The target is the S protein of a type I restriction-modification system from Helicobacter pylori, the subunit that confers DNA sequence specificity.

Target sequence: MHKIERLLQTLAPKGVEFRKLGEVCDFQKGKSITKKAVTFGKVPVISGGRQPAYYHNEANRSGETIAISSSGVYAGYVSYWDIPVFLADSFSVSPKQKTLMPKYLFHYLTTQQDAIHATKSTGGIPHVYSKDLQNFLIPIPPLEIQQEIVKILDAFTELNTELNTELKALKSIIKAF

The starting design was a 65-residue, two-helix minibinder: DPEIEKIFKEFVEEIIKAFIAYLKAEKNGMDPKIAKKIYEAGIREIFKIYHKKSWDHIVTVLWSN

This is the structural model for those sequences.
Amino acid sequence: MHKIERLLQTLAPKGVEFRKLGEVCDFQKGKSITKKAVTFGKVPVISGGRQPAYYHNEANRSGETIAISSSGVYAGYVSYWDIPVFLADSFSVSPKQKTLMPKYLFHYLTTQQDAIHATKSTGGIPHVYSKDLQNFLIPIPPLEIQQEIVKILDAFTELNTELNTELKALKSIIKAF
Amino acid sequence: DPEIEKIFKEFVEEIIKAFIAYLKAEKNGMDPKIAKKIYEAGIREIFKIYHKKSWDHIVTVLWSN
């Protein structure tokens, strides 16, 4: 925080602006795909669940992709992909301009998963629509500050992965005796 | 930052507690597949809580300036 506070005094002395997601992001719906239309491949198909529904041979997104599951029990689930993916029952959220980092946007949206889920439709299968996210407010600090925030929050993801791997290894050692 | 370091420390402590509970559940006869699913759900929830705590602290700093 000391570095972020110093950078704020230098780069944003009048404070940090909050912007509506609709003003700073593009939302792009996925495409329907039936199980019969899936041709086996390595491309994850991102639909309503927390895991890929299938693996396909065709992508409809490339580069850094933030996906939000749009239907079912896990509607509003946020995932980040840096490989080609096929968005099906999901939509992507991407920055309109380079003043918003994709990884910073991903971390923000991750903190909003419960609020996003709460926008779901109440009739039939729950649905989350990108139109209902337009008025969510995101702080837009200068890019260097976004970078420092991403470093901090990526460390949580990295620590979680590393710790779980080590604990699984420890469990295997304990079980051998 | 002392607050972020405190949040990281608490996060690790909660994961270790969940792991110990997982080992105890198996030792006490719980189906290993069920015990693993409970543990995995627990660490997903712990991560969500502490990730958001870190974000909320950062936003407090952004707002204060």
């Amino acid at each position: 925080m000391h570095k972020i506070e110093r950078l704020l005094q230098t780069l944003a002395p009048k404070g940090v602006e909050f912007r509506k997601l609709g003003e700073v992001c593009d939302f792009q719906k996925g495409k329907s795909i039936t199980k019969k239309a899936v041709t086996f491949g390595k491309v994850p198909v991102i639909s309503g669940g927390r895991q890929p529904a299938y693996y396909h041979n065709e992508a409809n997104r490339s580069g850094e992709t933030i996906a939000i599951s749009s239907s079912g029990v896990y509607a509003g689930y946020v995932s980040y992909w840096d490989i080609p993916v096929f968005l099906a029952d999901s939509f992507s959220v991407s920055p309109k301009q380079k003043t918003l980092m994709p990884k910073y946007l991903f971390h923000y949206l991750t903190t909003q998963q419960d609020a996003i889920h709460a926008t779901k439709s109440t009739g039939g299968i729950p649905h989350v629509y990108s139109k209902d996210l337009q008025n969510f407010l995101i702080p837009i600090p200068p890019l260097e500050i976004q970078q420092e925030i991403v470093k901090i929050l990526d460390a949580f993801t990295e620590l979680n992965t590393e710790l779980n791997t080590e604990l699984k290894a420890l469990k295997s050692i304990i079980k051998a005796f | 930052d002392p607050e972020i370091e405190k949040i990281f420390k608490e996060f690790v402590e909660e994961i270790i507690k969940a792991f110990i509970a997982y080992l105890k559940a198996e030792k006490n006869g719980m189906d290993p597949k069920i015990a693993k699913k409970i543990y995995e759900a627990g660490i997903r929830e712990i991560f969500k809580i502490y990730h958001k705590k870190s974000w909320d602290h950062i936003v407090t700093v952004l707002w204060s300036n």

The site ran along the target's long C-terminal helix, from Ile149 past Phe156 to Lys171. It also took in the helical stretch from Tyr104 to Asp114, the segment around Pro139 and the N-terminal region. All structures were computed, as was every judgment of whether a mutation strengthened, weakened or maintained binding; nothing was measured.

## Phe8Tyr

With the starting design as the baseline, Phe8Tyr left predicted binding about the same. On the binder's first helix, Phe8 lay against target Ala155 and Phe156. Tyrosine kept both and added Leu159, so the hydroxyl seemed to fit, but it was not carried forward.

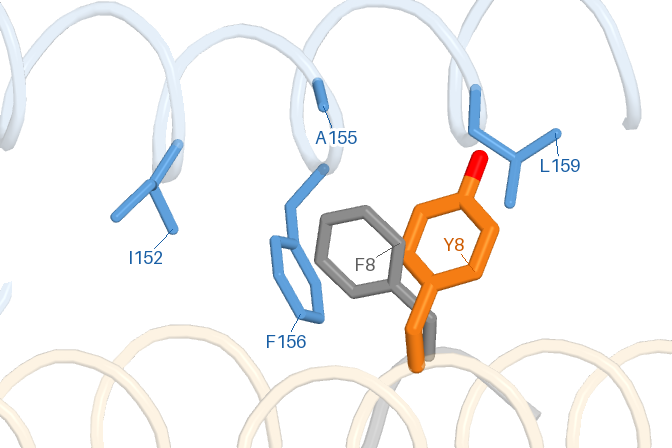
Phe8Tyr, with the old side chain in gray, the new one in orange and target Ile152, Ala155, Phe156 and Leu159 in blue. Throughout, dashed lines are the polar contacts of just the one model drawn; the text goes by what most predictions agree on, which may be fewer bonds.

## Val59Phe

The Val59Phe variant was predicted to bind more weakly and was dropped. On the binder's second helix, valine only grazed target Phe18, whereas phenylalanine rested against it. That fuller contact does not explain the loss.

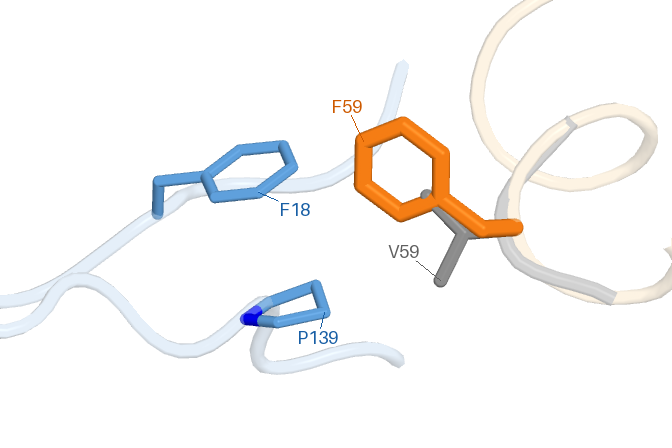
Val59Phe beside target Phe18 and Pro139.

## Asn65Phe

Asn65Phe made no appreciable difference to computed binding. The binder's last residue had touched target Leu8, and the ring extended this to Glu5 and Gln9. A chain end may be too mobile to profit from extra contact, and the baseline kept asparagine.

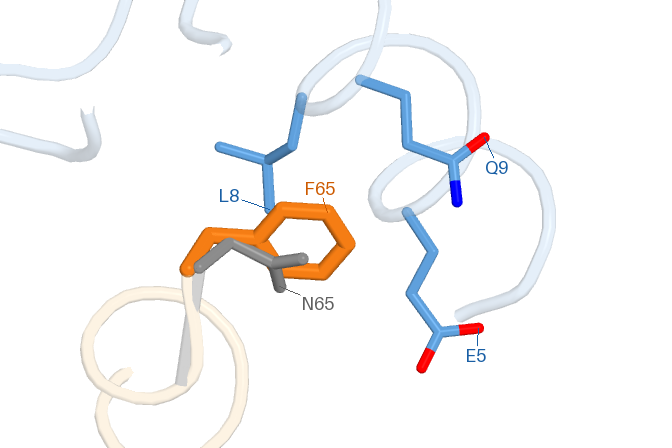
Asn65Phe with target Glu5, Leu8 and Gln9.

## Trp55Lys

Trp55Lys made the design far less likely to bind, by the model, and was rejected. The second-helix tryptophan had nestled among target Tyr104, Tyr108, Thr111, Pro139 and Leu153. With lysine, the binder could not be placed reliably. A flexible, charged side chain was presumably a poor substitute for a broad indole in this largely nonpolar pocket.

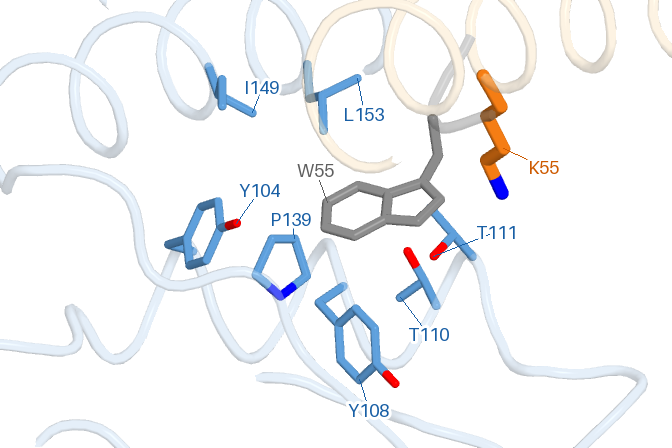
Trp55Lys with target residues including Tyr104, Tyr108, Thr111, Pro139 and Leu153.

## Phe19Ile

Predicted affinity held steady with Phe19Ile, and the baseline stood. The first-helix phenylalanine had leaned on target Leu167, while isoleucine only brushed Leu163 and Leu167. Binder Tyr22, Leu23 and Tyr39 all gained contact with target Leu167, perhaps compensating for the missing ring.

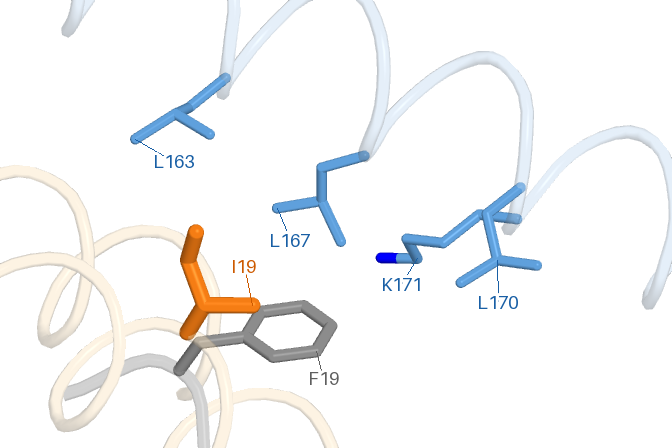
Phe19Ile opposite target Leu163, Leu167, Leu170 and Lys171.

## Phe19Glu

Phe19Glu also came out level with the baseline in predicted binding and was not kept. Glutamate lay against target Leu163 instead of Leu167, which the same binder neighbors again covered. Tolerance of both a branched and a charged replacement suggested that the ring was dispensable here.

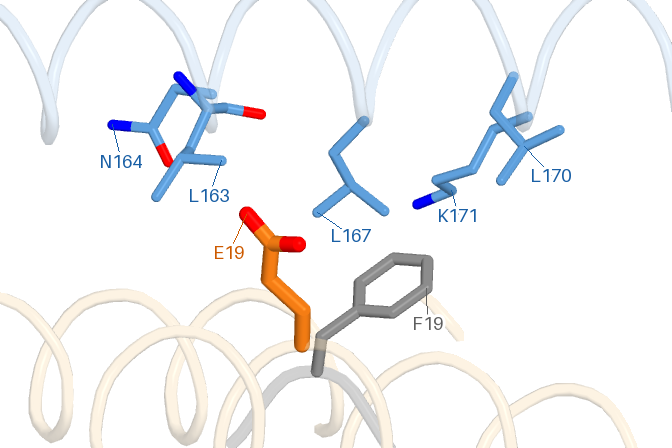
Phe19Glu with target Leu163, Asn164, Leu167, Leu170 and Lys171.

## Phe47Ile

The Phe47Ile variant was about as likely to bind as the baseline, by the model. From the second helix, phenylalanine had spanned target Phe156, Thr157 and Asn160, whereas isoleucine reached only Asn160. The lost contacts apparently contributed little, though phenylalanine stayed in the baseline.

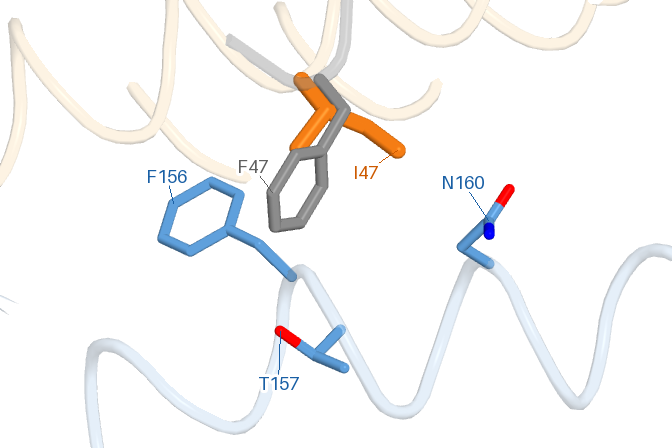
Phe47Ile facing target Phe156, Thr157 and Asn160.

## Glu26Asp

Glu26Asp had essentially no effect on predicted binding and was set aside. The first-helix glutamate had formed a salt bridge with target Lys171. Aspartate, one methylene shorter, found no lasting partner. Among other shifts, binder Phe19 picked up target Leu170 and binder Tyr22 reached target Leu167, which may have offset the loss.

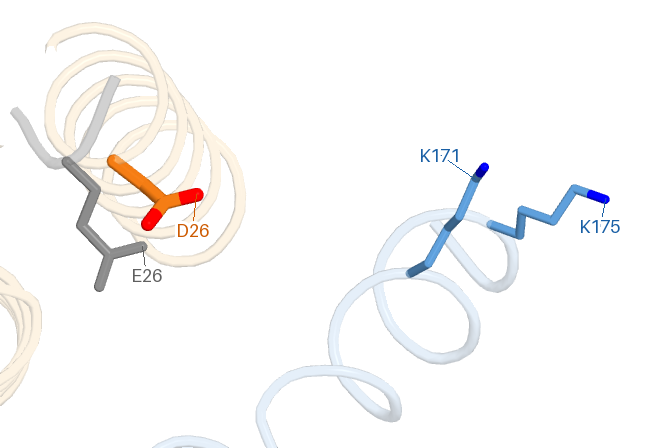
Glu26Asp near target Lys171 and Lys175.

## Glu26Leu

With Glu26Leu, computed binding again matched the baseline, which remained in place. Leucine gave up the salt bridge to target Lys171 and made no stable contact of its own, while binder Phe19 once more gained target Leu170. The charge pair therefore looked optional.

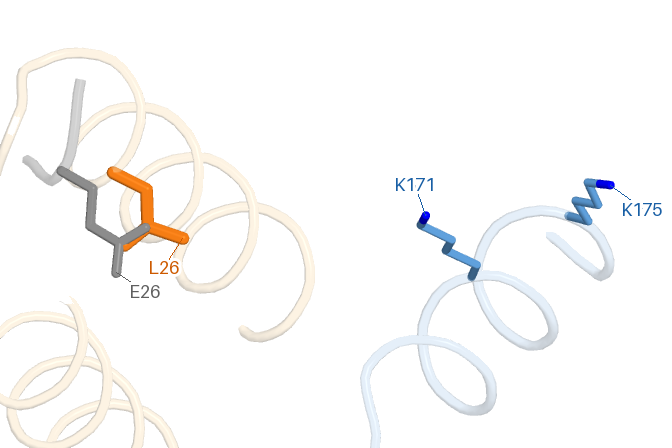
Glu26Leu near target Lys171 and Lys175.

## Leu62Met

Leu62Met was predicted to bind about equally well and was not adopted. Near the end of the second helix, both side chains sat among target Leu8, Val16, Pro139, Pro141 and Ile149, although binder Ile58 lost target Leu153 in the variant. This hydrophobic patch seemed to accept either of two similarly sized nonpolar residues.

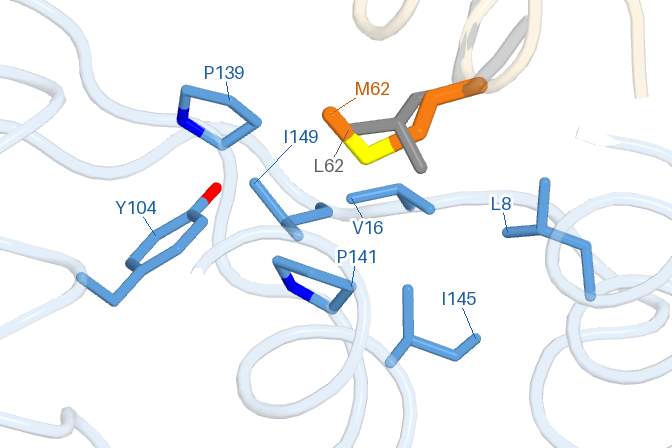
Leu62Met among target residues including Leu8, Val16, Pro139, Pro141 and Ile149.

## Ser54Trp

Ser54Trp weakened predicted binding, so the baseline retained serine. The small second-helix residue had touched only target Phe156, and tryptophan added Ile152 and Leu153. Binder His51 and Trp55 gained contacts too, but first-helix Ile4, Ile7 and Phe8 lost target Ile152, Phe156 and Ala155, respectively. The bulky indole may have won its place at the first helix's expense.

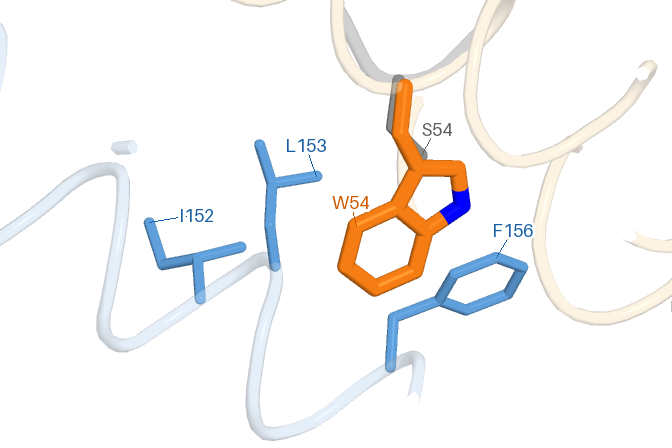
Ser54Trp with target Ile152, Leu153 and Phe156.

## Trp55Asn

The Trp55Asn variant was predicted to bind far more weakly and was discarded. Of the target pocket around the indole, asparagine reached only Thr111, leaving Tyr104, Tyr108, Pro139 and Leu153 behind. Together with the lysine result, this pointed to a need for a large, mostly nonpolar side chain.

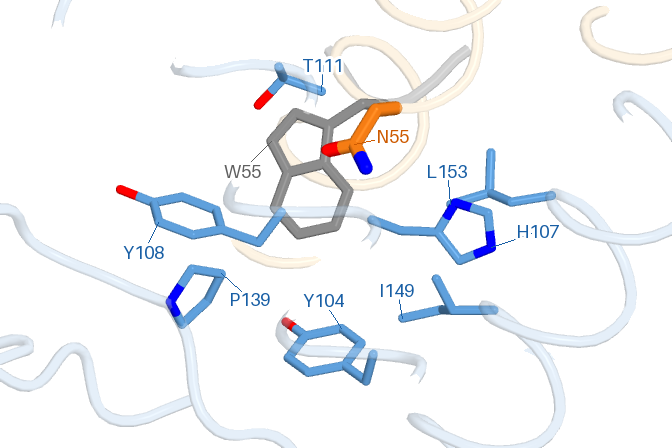
Trp55Asn with target residues including Tyr104, Tyr108, Thr111, Pro139 and Leu153.

## Ile43Val

Modelled binding was indifferent to Ile43Val, and the baseline did not change. This second-helix position was marginal to the interface: isoleucine skimmed target Asn164, and valine skimmed Asn160. There was probably little to lose by removing one carbon.

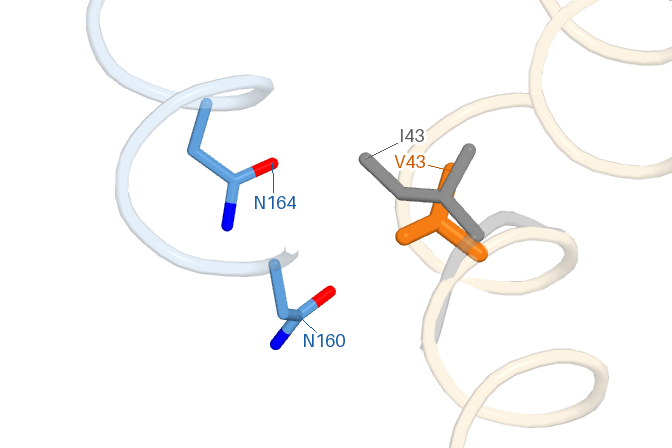
Ile43Val beside target Asn160 and Asn164.

## Phe11Gln

Phe11Gln was predicted to bind more tightly and became the baseline. The first-helix phenylalanine had covered target Phe156, Leu159 and Asn160, while glutamine kept only Leu159. Binder Ile4 gained target Phe156, and binder Ile58 lost target Ile152. These contacts offer no clear reason for the improvement.

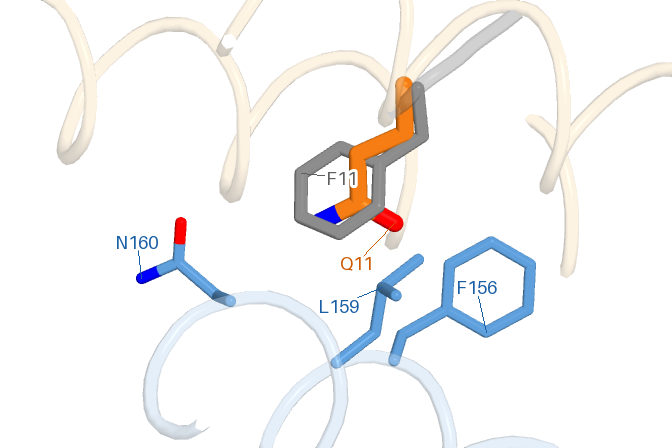
Phe11Gln opposite target Phe156, Leu159 and Asn160.

## Ile15Met/Ser54Ile

Adding Ile15Met/Ser54Ile tightened predicted binding further, and both mutations joined Gln11 in the baseline. On the first helix, methionine retained isoleucine's contacts with target Asn160 and Leu163 and extended to Asn164. Binder Ile54 kept target Phe156 and added Leu153, plausibly supplying nonpolar surface without tryptophan's bulk.

Binder Gln11 now touched target Phe156 and hydrogen-bonded to Asn160. Binder Ile4 and Ile7 lost contacts, as they had with Ser54Trp, so such losses alone did not dictate the outcome. Neither mutation was tried separately, and the credit cannot be divided.

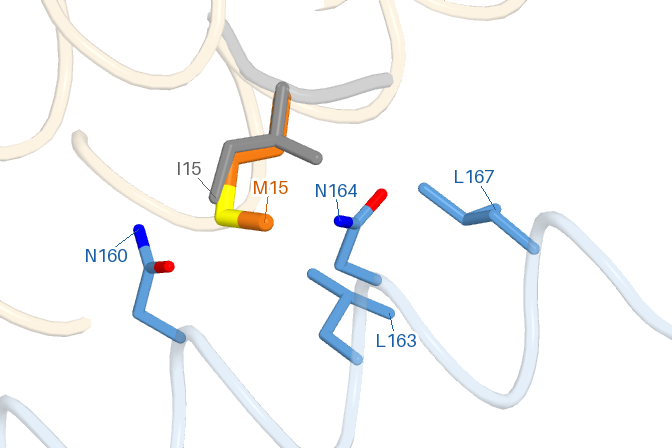
Ile15Met with target Asn160, Leu163, Asn164 and Leu167.

## His51Tyr/Trp55Phe

Predicted binding fell sharply with His51Tyr/Trp55Phe, and the pair was rejected. On the second helix, tyrosine preserved histidine's hydrogen bond to target His107 and its contacts with Thr110 and Phe156, adding Thr111 and Leu153. Phenylalanine held target Tyr108 and Thr111 but lost Tyr104, His107, Pro139 and Leu153. An underfilled pocket would fit the other replacements of binder Trp55, although the tyrosine may share the blame.

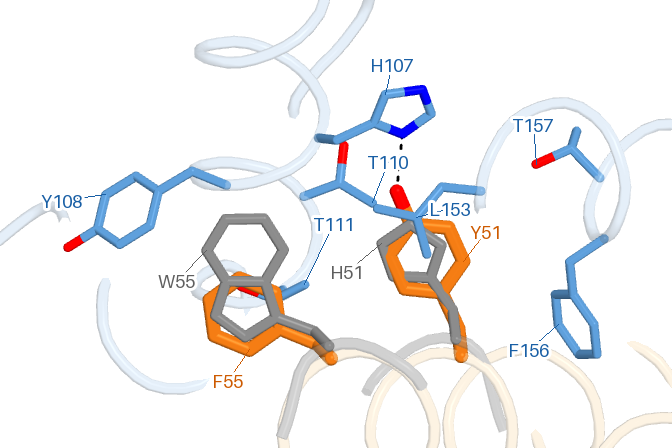
His51Tyr/Trp55Phe with target residues including His107, Tyr108, Thr111, Leu153 and Phe156.

## Gln11Phe

The reversion Gln11Phe was predicted to bind more tightly and became the baseline. Glutamine's hydrogen bond to target Asn160 gave way to a ring lying across Phe156, Leu159 and Asn160. Binder Met15 lost target Asn160 and Asn164, and binder Tyr39 lost its hydrogen bond to target Asn164. Since glutamine had been favored earlier, the preference here apparently depended on binder positions 15 and 54.

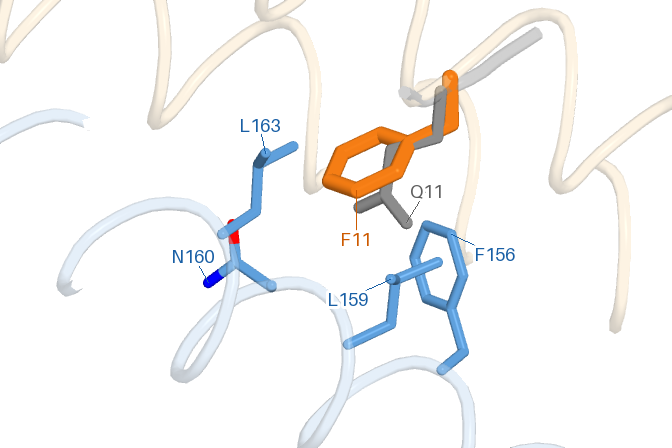
Gln11Phe with target Phe156, Leu159, Asn160 and Leu163.

## Glu26Asp with Met15 and Ile54

On this baseline, Glu26Asp again left predicted affinity about where it was and was not retained. This time aspartate kept the salt bridge to target Lys171 and added one to Lys175, while binder Leu23 gained target Ile174. An extra charge pair brought no evident benefit, perhaps because water competes well for such groups.

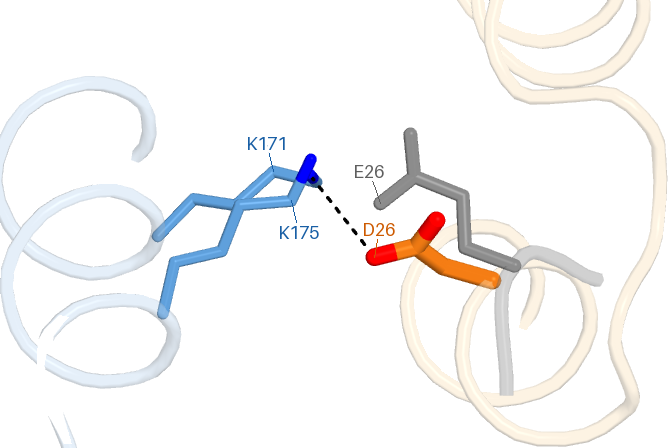
Glu26Asp alongside target Lys171 and Lys175.

## The best design and what the target wants

The best design was the Gln11Phe variant, which differed from the start only by Ile15Met/Ser54Ile. It was predicted to bind far more tightly than the start, with a confidently modelled interface.

Final sequence: DPEIEKIFKEFVEEMIKAFIAYLKAEKNGMDPKIAKKIYEAGIREIFKIYHKKIWDHIVTVLWSN

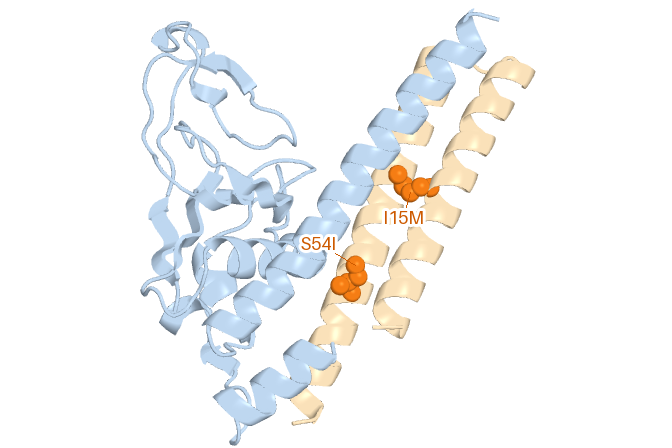
The final complex, with the target in pale blue, the binder in pale orange and the changed side chains, Met15 and Ile54, as orange spheres.

The predictions favored a largely hydrophobic interface anchored by binder Trp55, in the target pocket lined by Tyr104, His107, Tyr108, Thr111, Pro139 and Leu153. Along the target's long helix, they favored medium-sized nonpolar side chains, Met15 together with Ile54, and in their company an aromatic Phe11 over target Phe156 and Leu159. Leucine or methionine served at binder position 62.

Binder positions 8, 19, 26, 43, 47 and 65 tolerated the replacements tried without predicted gain. The changes to avoid, by the model, were replacing Trp55 and introducing tryptophan at position 54 or phenylalanine at 59, even though both rings touched more of the target than the residues they replaced.